Mutating a nanobody against a RelE/ParE family toxin

The target is a type II toxin-antitoxin system RelE/ParE family toxin from the PVC group.

Target sequence: MGLTFVRENANNTNARSVMAAVKVVMYKEDDESVPLLEWLDDVQPRKAIAKCIVLVDLLKQFGPDLHRPHADFLRDGIHELRTHYMSVQYRMLYFFHKQTAVITHGLIKPGKQVLPKEIDLAVQRKKKFEIAPKKHTHEE

Starting nanobody, numbered sequentially along the chain: EVQLVESGGGQVETGGSLRLSCQASGSGFDDYFLAWFRQRPGKEREFVATIEPDEGITTYGSSVKGRFTISRDNAKSTVYLQMNSLKPEDTAVYYCYAVKVGGSSWGQGTQVTVSS

Here is the predicted structure of the unmutated complex.
């Protein structure tokens, strides 16, 4: 999307920004499991899954510039992607590492706030990722 | 894969109205989340509005809520953005965006210019 996109738009006089897109990956555990994929397999409504996938695509397009209503900052470098379906509030927690957004896991928000333990889990995964990024990356 | 072509942009005076259209070609239009984004001069691309498949639930950016309306016509494979009470700060290139499981697509954009 980056440089190729800019060239095409420059030729057509309606250029778009080259700095919009980031790489998005999923956190992978030591046992090779991918918490986000396991969580998505358990999300029952297909439309809720589709809305979560839309959020991942928006994160790819906007990176750090993605804001409310789709994303917000929590703490300790952890951000949330935000959606709802049928009064159920879905969140996917993520952090940035260089030019990559890393989604640590998904959750259903039970009340007014994302529980502190979910944020702590994301922080723990961020620390593990920062020590060994390739080991903890799922792309394929 | 869906291809998107925007139309309806142009110049309008402050307080005026414009209606943008985005015609999709390809399969599966009914399944897409559809959105409008814009890029104002010197700014990053920003969210304007989205409309969901099936239920038609709409969401708006705070700067346009109450003035802009997104709608879709699945029979015509078209998404619209009705823009009322236009302000100079609405001057931007407006982009149509479609996304579903398996892929996303952007239109080429259409220029809207709101004069003082």
């Amino acid at each position: 999307m980056g440089l190729t996109f800019v060239r095409e738009n420059a030729n057509n006089t309606n250029a778009r920004s080259v700095m919009a897109a980031v790489k998005v990956v999923m956190y992978k555990e030591d046992d090779e499991s991918v918490p986000l994929l396991e969580w998505l397999d358990d999300v029952q409504p297909r439309k809720a899954i589709a809305k979560c996938i839309v959020l991942v695509d928006l994160l790819k397009q906007f990176g750090p510039d993605l804001h409310r209503p789709h994303a917000d900052f929590l703490r300790d470098g952890i951000h949330e992607l935000r959606t709802h379906y049928m009064s159920v509030q879905y969140r996917m927690l993520y952090f940035f590492h260089k030019q990559t957004a890393v989604i640590t896991h998904g959750l259903i928000k039970p009340g007014k706030q994302v529980l502190p333990k979910e944020i702590d889990l994301a922080v723990q995964r961020k620390k593990k990722f920062e020590i060994a990024p390739k080991k903890h990356t799922h792309e394929e | 894969e869906v291809q998107l072509v925007e139309s309806g942009g142009g110049q309008v005076e402050t307080g005026g109205s414009l209606r943008l259209s985005c015609q999709a070609s390809g399969s599966g239009f009914d399944d897409y989340f559809l959105a409008w984004f814009r890029q104002r001069p010197g700014k990053e691309r920003e969210f304007v509005a989205t409309i969901e498949p099936d239920e038609g639930i709409t969401t708006y950016g705070s700067s346009v809520k109450g003035r802009f309306t997104i709608s879709r016509d699945n029979a015509k494979s078209t998404v619209y953005l009705q823009m009322n009470s236009l302000k100079p700060e609405d001057t931007a290139v407006y982009y149509c965006y479609a996304v579903k499981v398996g892929g996303s697509s952007w239109g080429q954009g259409t220029q809207v210019t709101v004069s003082s």

Every structure and outcome here is a computed prediction, and none has been measured.

Problem: The starting binder has no reliably modelled position on the target, so its residues have no known contacts. What is changing glycine 102 to histidine, in CDR3, likely to do to binding?

Solution: Likely diminish it. The mutant is not reliably placed either, so contacts cannot explain the loss.

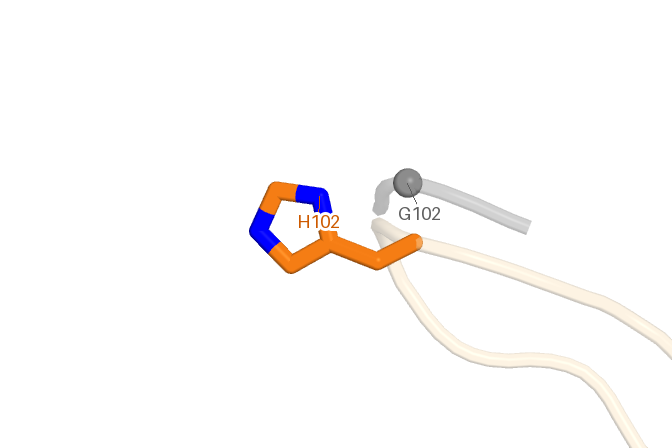
Glycine 102 to histidine, with old side chains gray, new ones orange and target residues blue, though none is near enough to draw here. The close-ups each come from a single predicted structure, whose polar contacts are dashed; the discussion ignores those that don't recur across predictions.

Problem: Rate tyrosine 97 to phenylalanine with valine 99 to leucine, both in CDR3, as positive, negative or null for predicted affinity.

Solution: Negative, most likely. One mutation removes a hydroxyl and the other adds bulk, but their effects cannot be separated, and the placement stays uncertain.

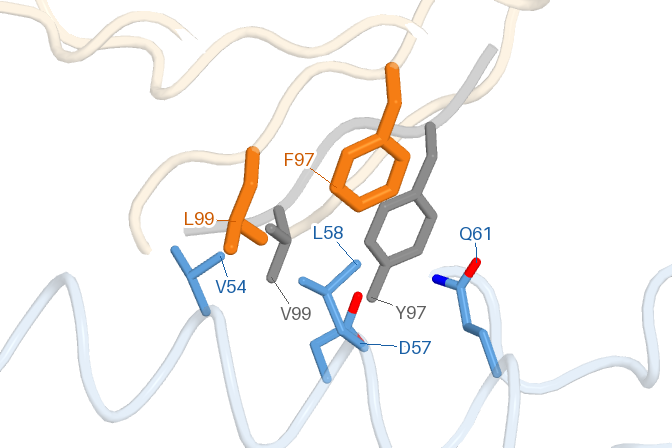
Tyrosine 97 to phenylalanine and valine 99 to leucine, with target Val54, Asp57, Leu58 and Gln61.

Problem: What happens to binding if we go with tyrosine 97 to arginine alone?

Solution: Predicted binding gets weaker. No contacts can be trusted, but a flexible, charged chain may be a poor substitute for this aromatic ring.

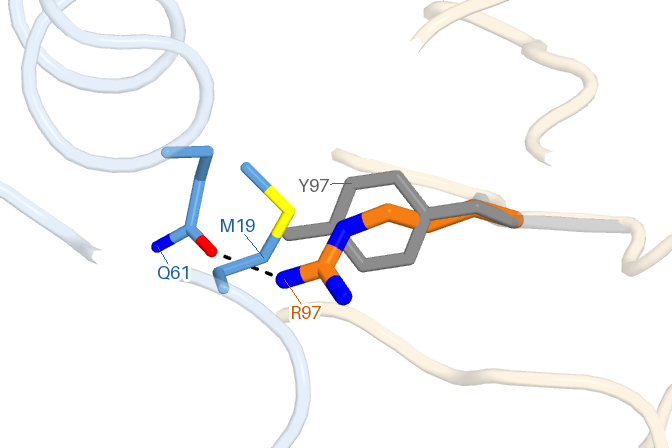
Tyrosine 97 to arginine, with target Met19 and Gln61.

Problem: Make a call on phenylalanine 33 to leucine, in CDR1: keep, cut or indifferent?

Solution: Indifferent; predicted binding is about flat. One hydrophobic side chain replaces another without settling the binder, and the starting design stays the running best.

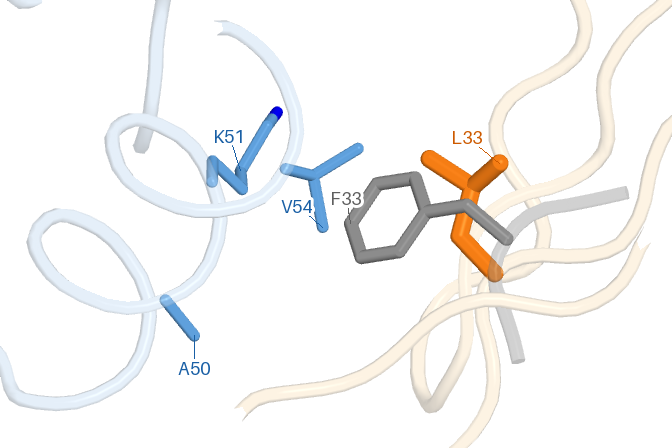
Phenylalanine 33 to leucine, with target Ala50, Lys51 and Val54.

Problem: For glutamate 52 to arginine in CDR2 with serine 104 to threonine in CDR3, which way does binding move?

Solution: Downward, in the prediction. The charge reversal is the bigger chemical change, but with two mutations and no dependable structure, the cause is unknown.

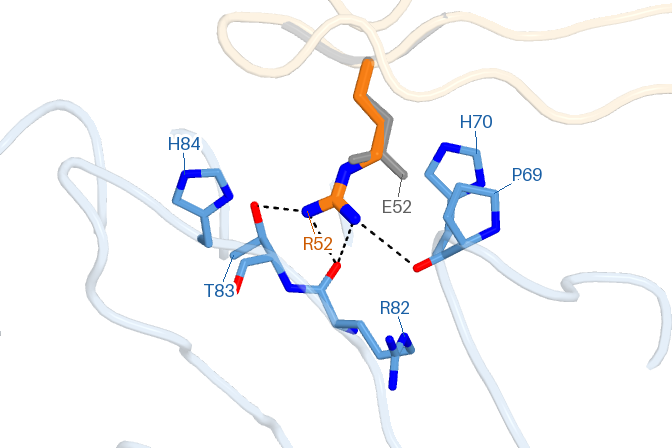
Glutamate 52 to arginine, with target Pro69, His70, Arg82 and His84.

Problem: Does the binder bind better with aspartate 54 to glutamate and glutamate 55 to tyrosine in CDR2, plus tyrosine 97 to aspartate?

Solution: No, it is predicted to bind worse. Acidic and aromatic groups are redistributed across two loops, and no clear binding mode emerges.

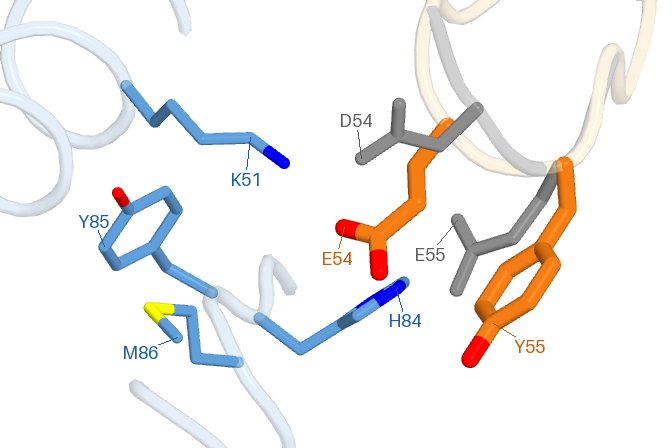
Aspartate 54 to glutamate and glutamate 55 to tyrosine, with target Lys51, His84, Tyr85 and Met86.

Problem: What is phenylalanine 33 to isoleucine likely to do to binding?

Solution: Likely diminish it. Since leucine was tolerated, branching next to the backbone may be the trouble, though there are no reliable contacts to check.

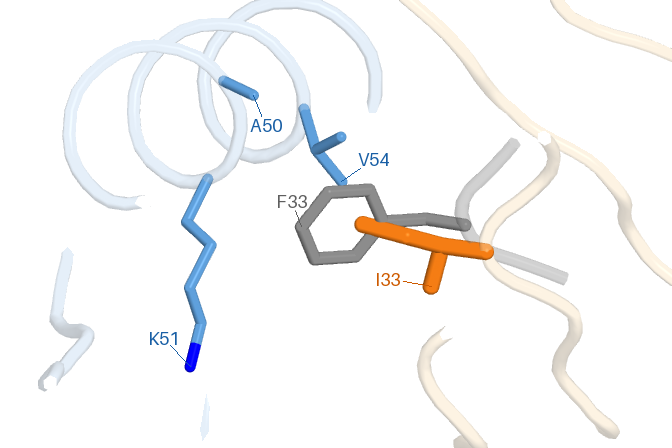
Phenylalanine 33 to isoleucine, with target Ala50, Lys51 and Val54.

Problem: Rate glutamate 55 to tryptophan with threonine 59 to leucine, both in CDR2, as positive, negative or null for affinity.

Solution: Negative, by the prediction. The added hydrophobic surface does not anchor the binder, and neither mutation can be singled out.

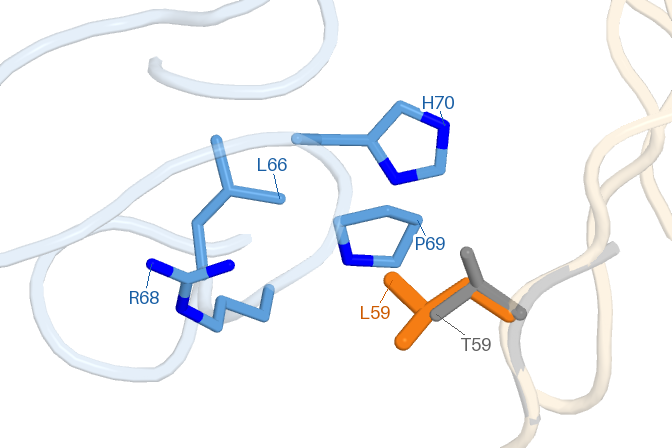
Threonine 59 to leucine, with target Leu66, Arg68, Pro69 and His70.

Problem: What happens if we go with aspartate 54 to glycine and valine 99 to arginine?

Solution: Binding is expected to weaken. CDR2 loses an acid and CDR3 gains a long basic chain, but the structure is too uncertain to say which matters.

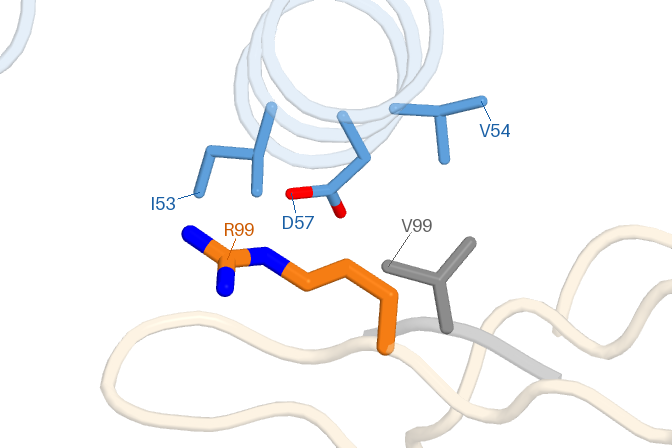
Valine 99 to arginine, with target Ile53, Val54 and Asp57.

Problem: Keep, cut or indifferent: glycine 28 to serine in CDR1, with valine 99 to glycine and lysine 100 to asparagine in CDR3?

Solution: Keep; predicted binding improves, and this mutant becomes the running best. The binder now has a credible position, with Gly99 and Asn100 just grazing target Val54 and Ser28 making no lasting contact. Smaller CDR3 side chains may let the loop approach the target helix, though the three mutations share the credit.

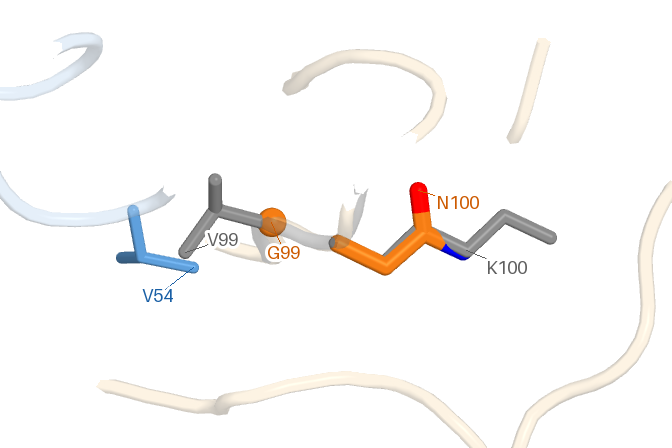
Valine 99 to glycine and lysine 100 to asparagine, with target Val54.

Problem: Binder Phe33 now rests against target Val54. For phenylalanine 33 to tyrosine, which way does binding move?

Solution: Sharply upward in the prediction, giving a new running best. Tyr33 stays against Val54 and adds a hydrogen bond to target His70, while binder Glu52 stops packing against target Lys51. The hydroxyl probably supplies a polar anchor without sacrificing the ring's hydrophobic contact.

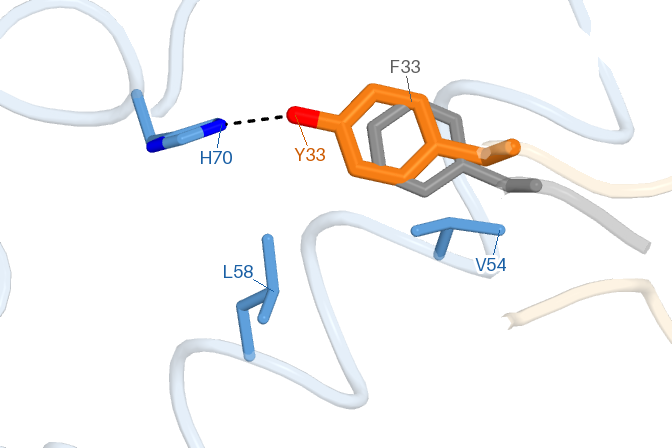
Phenylalanine 33 to tyrosine, with target Val54, Leu58 and His70.

Problem: Binder Gly99 only brushes target Val54. Does the binder bind better with glycine 99 to serine?

Solution: No, it is predicted to bind far worse. Ser99 presses against Val54, and binder Glu44 loses its packing with target Asp65. More contact need not help: even a small side chain may crowd the helix, or the loop may need glycine's backbone freedom.

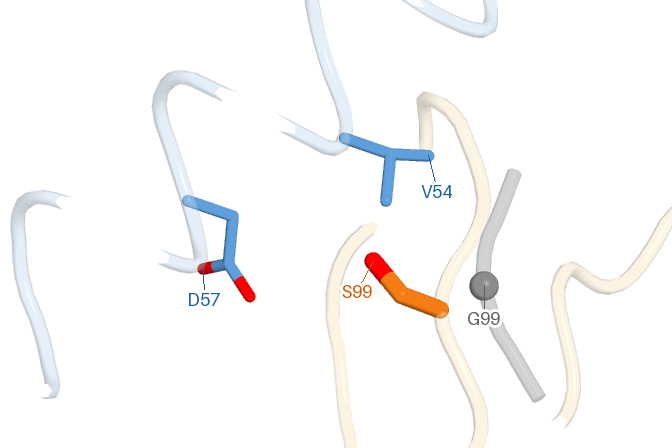
Glycine 99 to serine, with target Val54 and Asp57.

Problem: Binder Tyr97 lies against target Val54 and Leu58 and hydrogen-bonds to Asp57. Binder Ser104 hydrogen-bonds to target Asp57 and Gln61, and Gly99 skims Val54. What are tyrosine 97 to phenylalanine, glycine 99 to phenylalanine and serine 104 to alanine likely to do together?

Solution: Likely diminish binding greatly. The binder can no longer be placed reliably. Removing two hydrogen-bonding hydroxyls and inserting a ring at 99 could each contribute.

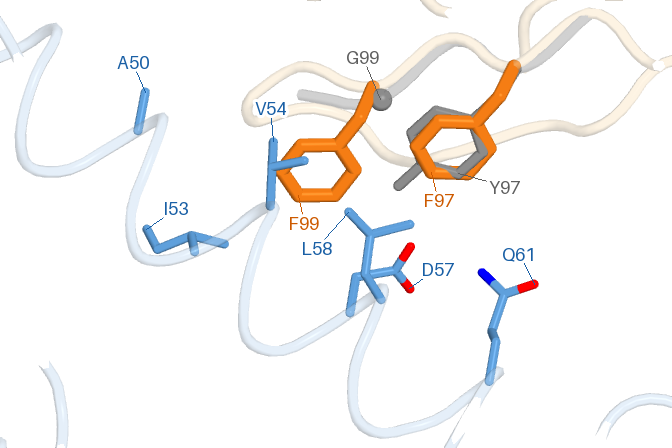
Tyrosine 97 and glycine 99 to phenylalanine, with target Ile53, Val54, Asp57, Leu58 and Gln61.

Problem: Binder Tyr33 hydrogen-bonds to target His70, Tyr97 to Asp57, and Ser104 to Asp57 and Gln61. Rate tyrosine 33 to phenylalanine, tyrosine 97 to phenylalanine and serine 104 to histidine together as positive, negative or null.

Solution: Strongly negative for predicted affinity. The binder shifts, with Phe33 against target Ala50, Lys51 and Val54, and Phe97 against Val54 and Leu58. His104 keeps both of serine's partners and also packs against them. The lost tyrosine hydrogen bonds are plausible causes, though histidine's bulk cannot be excluded.

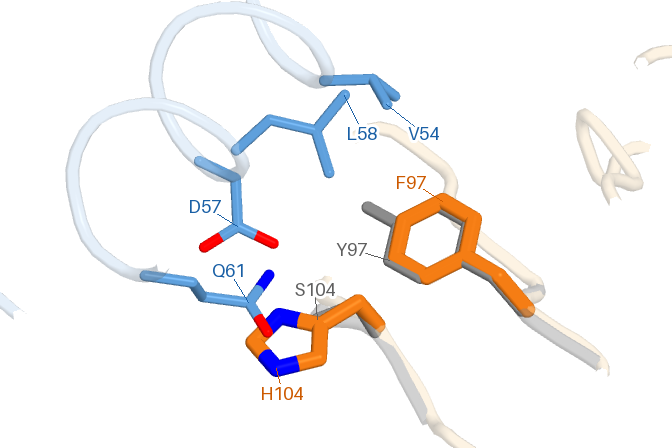
Tyrosine 97 to phenylalanine and serine 104 to histidine, with target Val54, Asp57, Leu58 and Gln61.

Problem: Binder Glu52 forms a salt bridge with target Lys51, while binder Asp54 both packs and pairs charges with target Lys47. What happens if we go with glutamate 52 to aspartate and aspartate 54 to tyrosine?

Solution: Predicted binding improves, and this becomes the running best. Asp52 keeps the Lys51 bridge, and Tyr54 lies against target Lys47, Lys51 and Tyr85. As the binder shifts, its Glu55 meets target Tyr85 and Met86 and hydrogen-bonds to the Met86 backbone. This broader contact may outweigh the lost salt bridge, though neither mutation is tested alone.

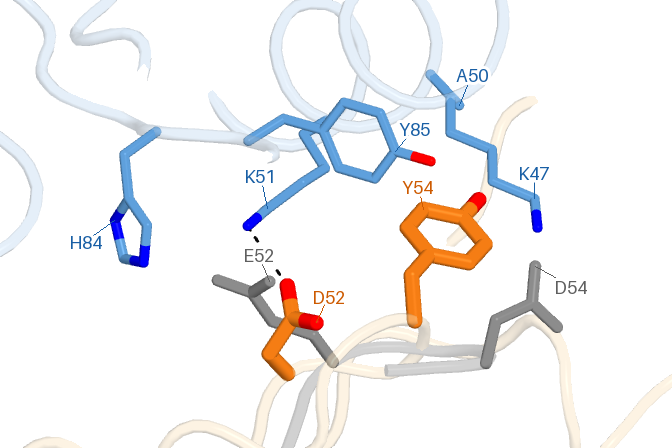
Glutamate 52 to aspartate and aspartate 54 to tyrosine, with target Lys47, Lys51, His84 and Tyr85.

Problem: Binder Asp52 pairs with target Lys51, Tyr97 contacts Val54, Asp57 and Leu58, and Gly99 grazes Val54. Keep, cut or indifferent: aspartate 52 to glutamine, tyrosine 97 to histidine and glycine 99 to isoleucine?

Solution: Cut; predicted binding is far worse, and no dependable placement remains. A neutralized acid, a smaller ring and bulk at 99 are all possible causes.

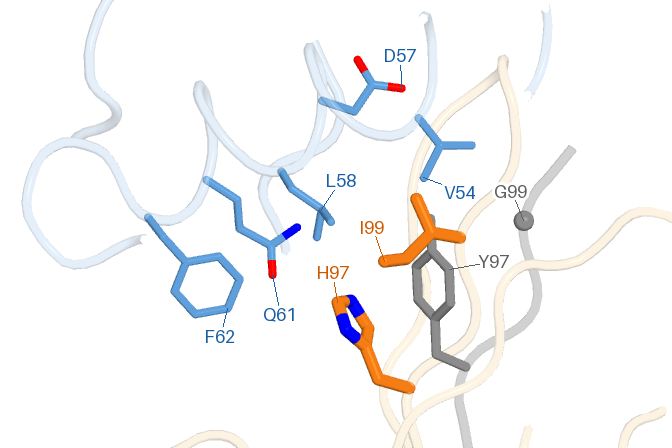
Tyrosine 97 to histidine and glycine 99 to isoleucine, with target Val54, Asp57, Leu58 and Gln61.

Problem: Binder Tyr33 touches target Val54 and hydrogen-bonds to His70, while binder Tyr54 covers target Lys47, Lys51 and Tyr85. For tyrosine 33 to phenylalanine with tyrosine 54 to glutamate, which way does binding move?

Solution: Steeply downward, as modelled. Phe33 meets target Lys51 and Val54 but not His70, and Glu54 reaches only Lys47. The binder shifts, its Glu55 loses target Met86, and its Trp106 picks up target Arg16. The earlier single mutation at 33 implicates the missing hydroxyl, and losing the ring at 54 may add to the cost.

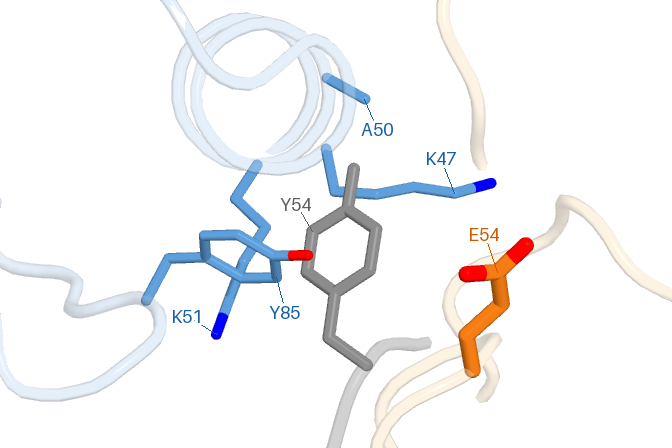
Tyrosine 54 to glutamate, with target Lys47, Ala50, Lys51 and Tyr85.

Problem: Binder Gly99 makes only glancing contact with target Val54. Does the binder bind better with glycine 99 to phenylalanine alone?

Solution: No, far worse in the prediction. Phe99 contacts target Ile53, Val54 and Asp57, but the binder shifts: Tyr97 loses target Val54, and Val101 loses target Ala50 and Ile53. The ring seems to wedge its neighbors off the helix, consistent with serine's poor showing here.

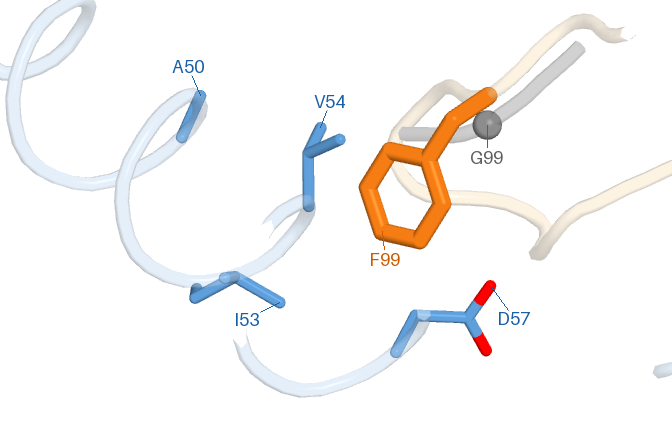
Glycine 99 to phenylalanine, with target Ala50, Ile53, Val54 and Asp57.

The overall best carries Ser28, Tyr33, Asp52, Tyr54, Gly99 and Asn100. It is predicted to bind far better than the start, with a confidently modelled interface.

Final sequence: EVQLVESGGGQVETGGSLRLSCQASGSSFDDYYLAWFRQRPGKEREFVATIDPYEGITTYGSSVKGRFTISRDNAKSTVYLQMNSLKPEDTAVYYCYAGNVGGSSWGQGTQVTVSS

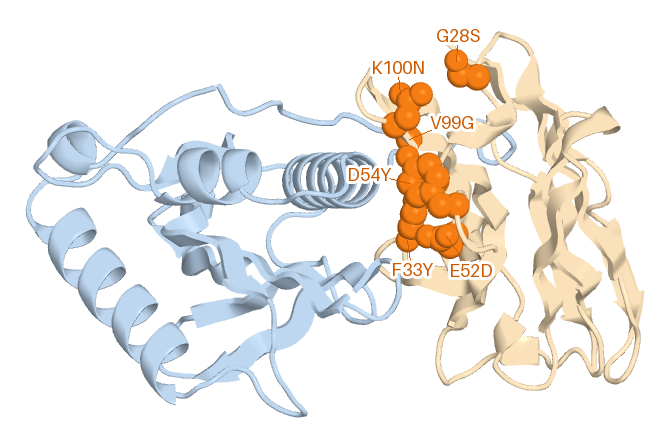
The final complex, with the target pale blue, the binder pale orange and side chains that differ from the start as orange spheres.

The predictions favor a binder that fits closely along the target helix from Lys47 to Phe62. Single mutations give the clearest support to tyrosine at 33, covering target Val54 and bonding to His70, and to glycine at 99. Combined mutations and contacts suggest keeping Tyr97 against target Val54, Leu58 and Asp57, and a hydrogen-bonding side chain such as serine at 104 for Asp57 and Gln61. In CDR2, they favor an acid at 52 for target Lys51, an aromatic ring at 54 for the lysines and Tyr85, and Glu55 for the Met86 backbone.

Other modelled contacts are never varied: binder Val101 meets target Ala50 and Ile53, framework Phe37, Arg45 and Trp106 gather around target Phe62, and framework Phe47 rests on target Pro69 and His70. The predictions argue against any side chain at 99, against stripping the tyrosine hydroxyls, and against gaining one contact by displacing several others.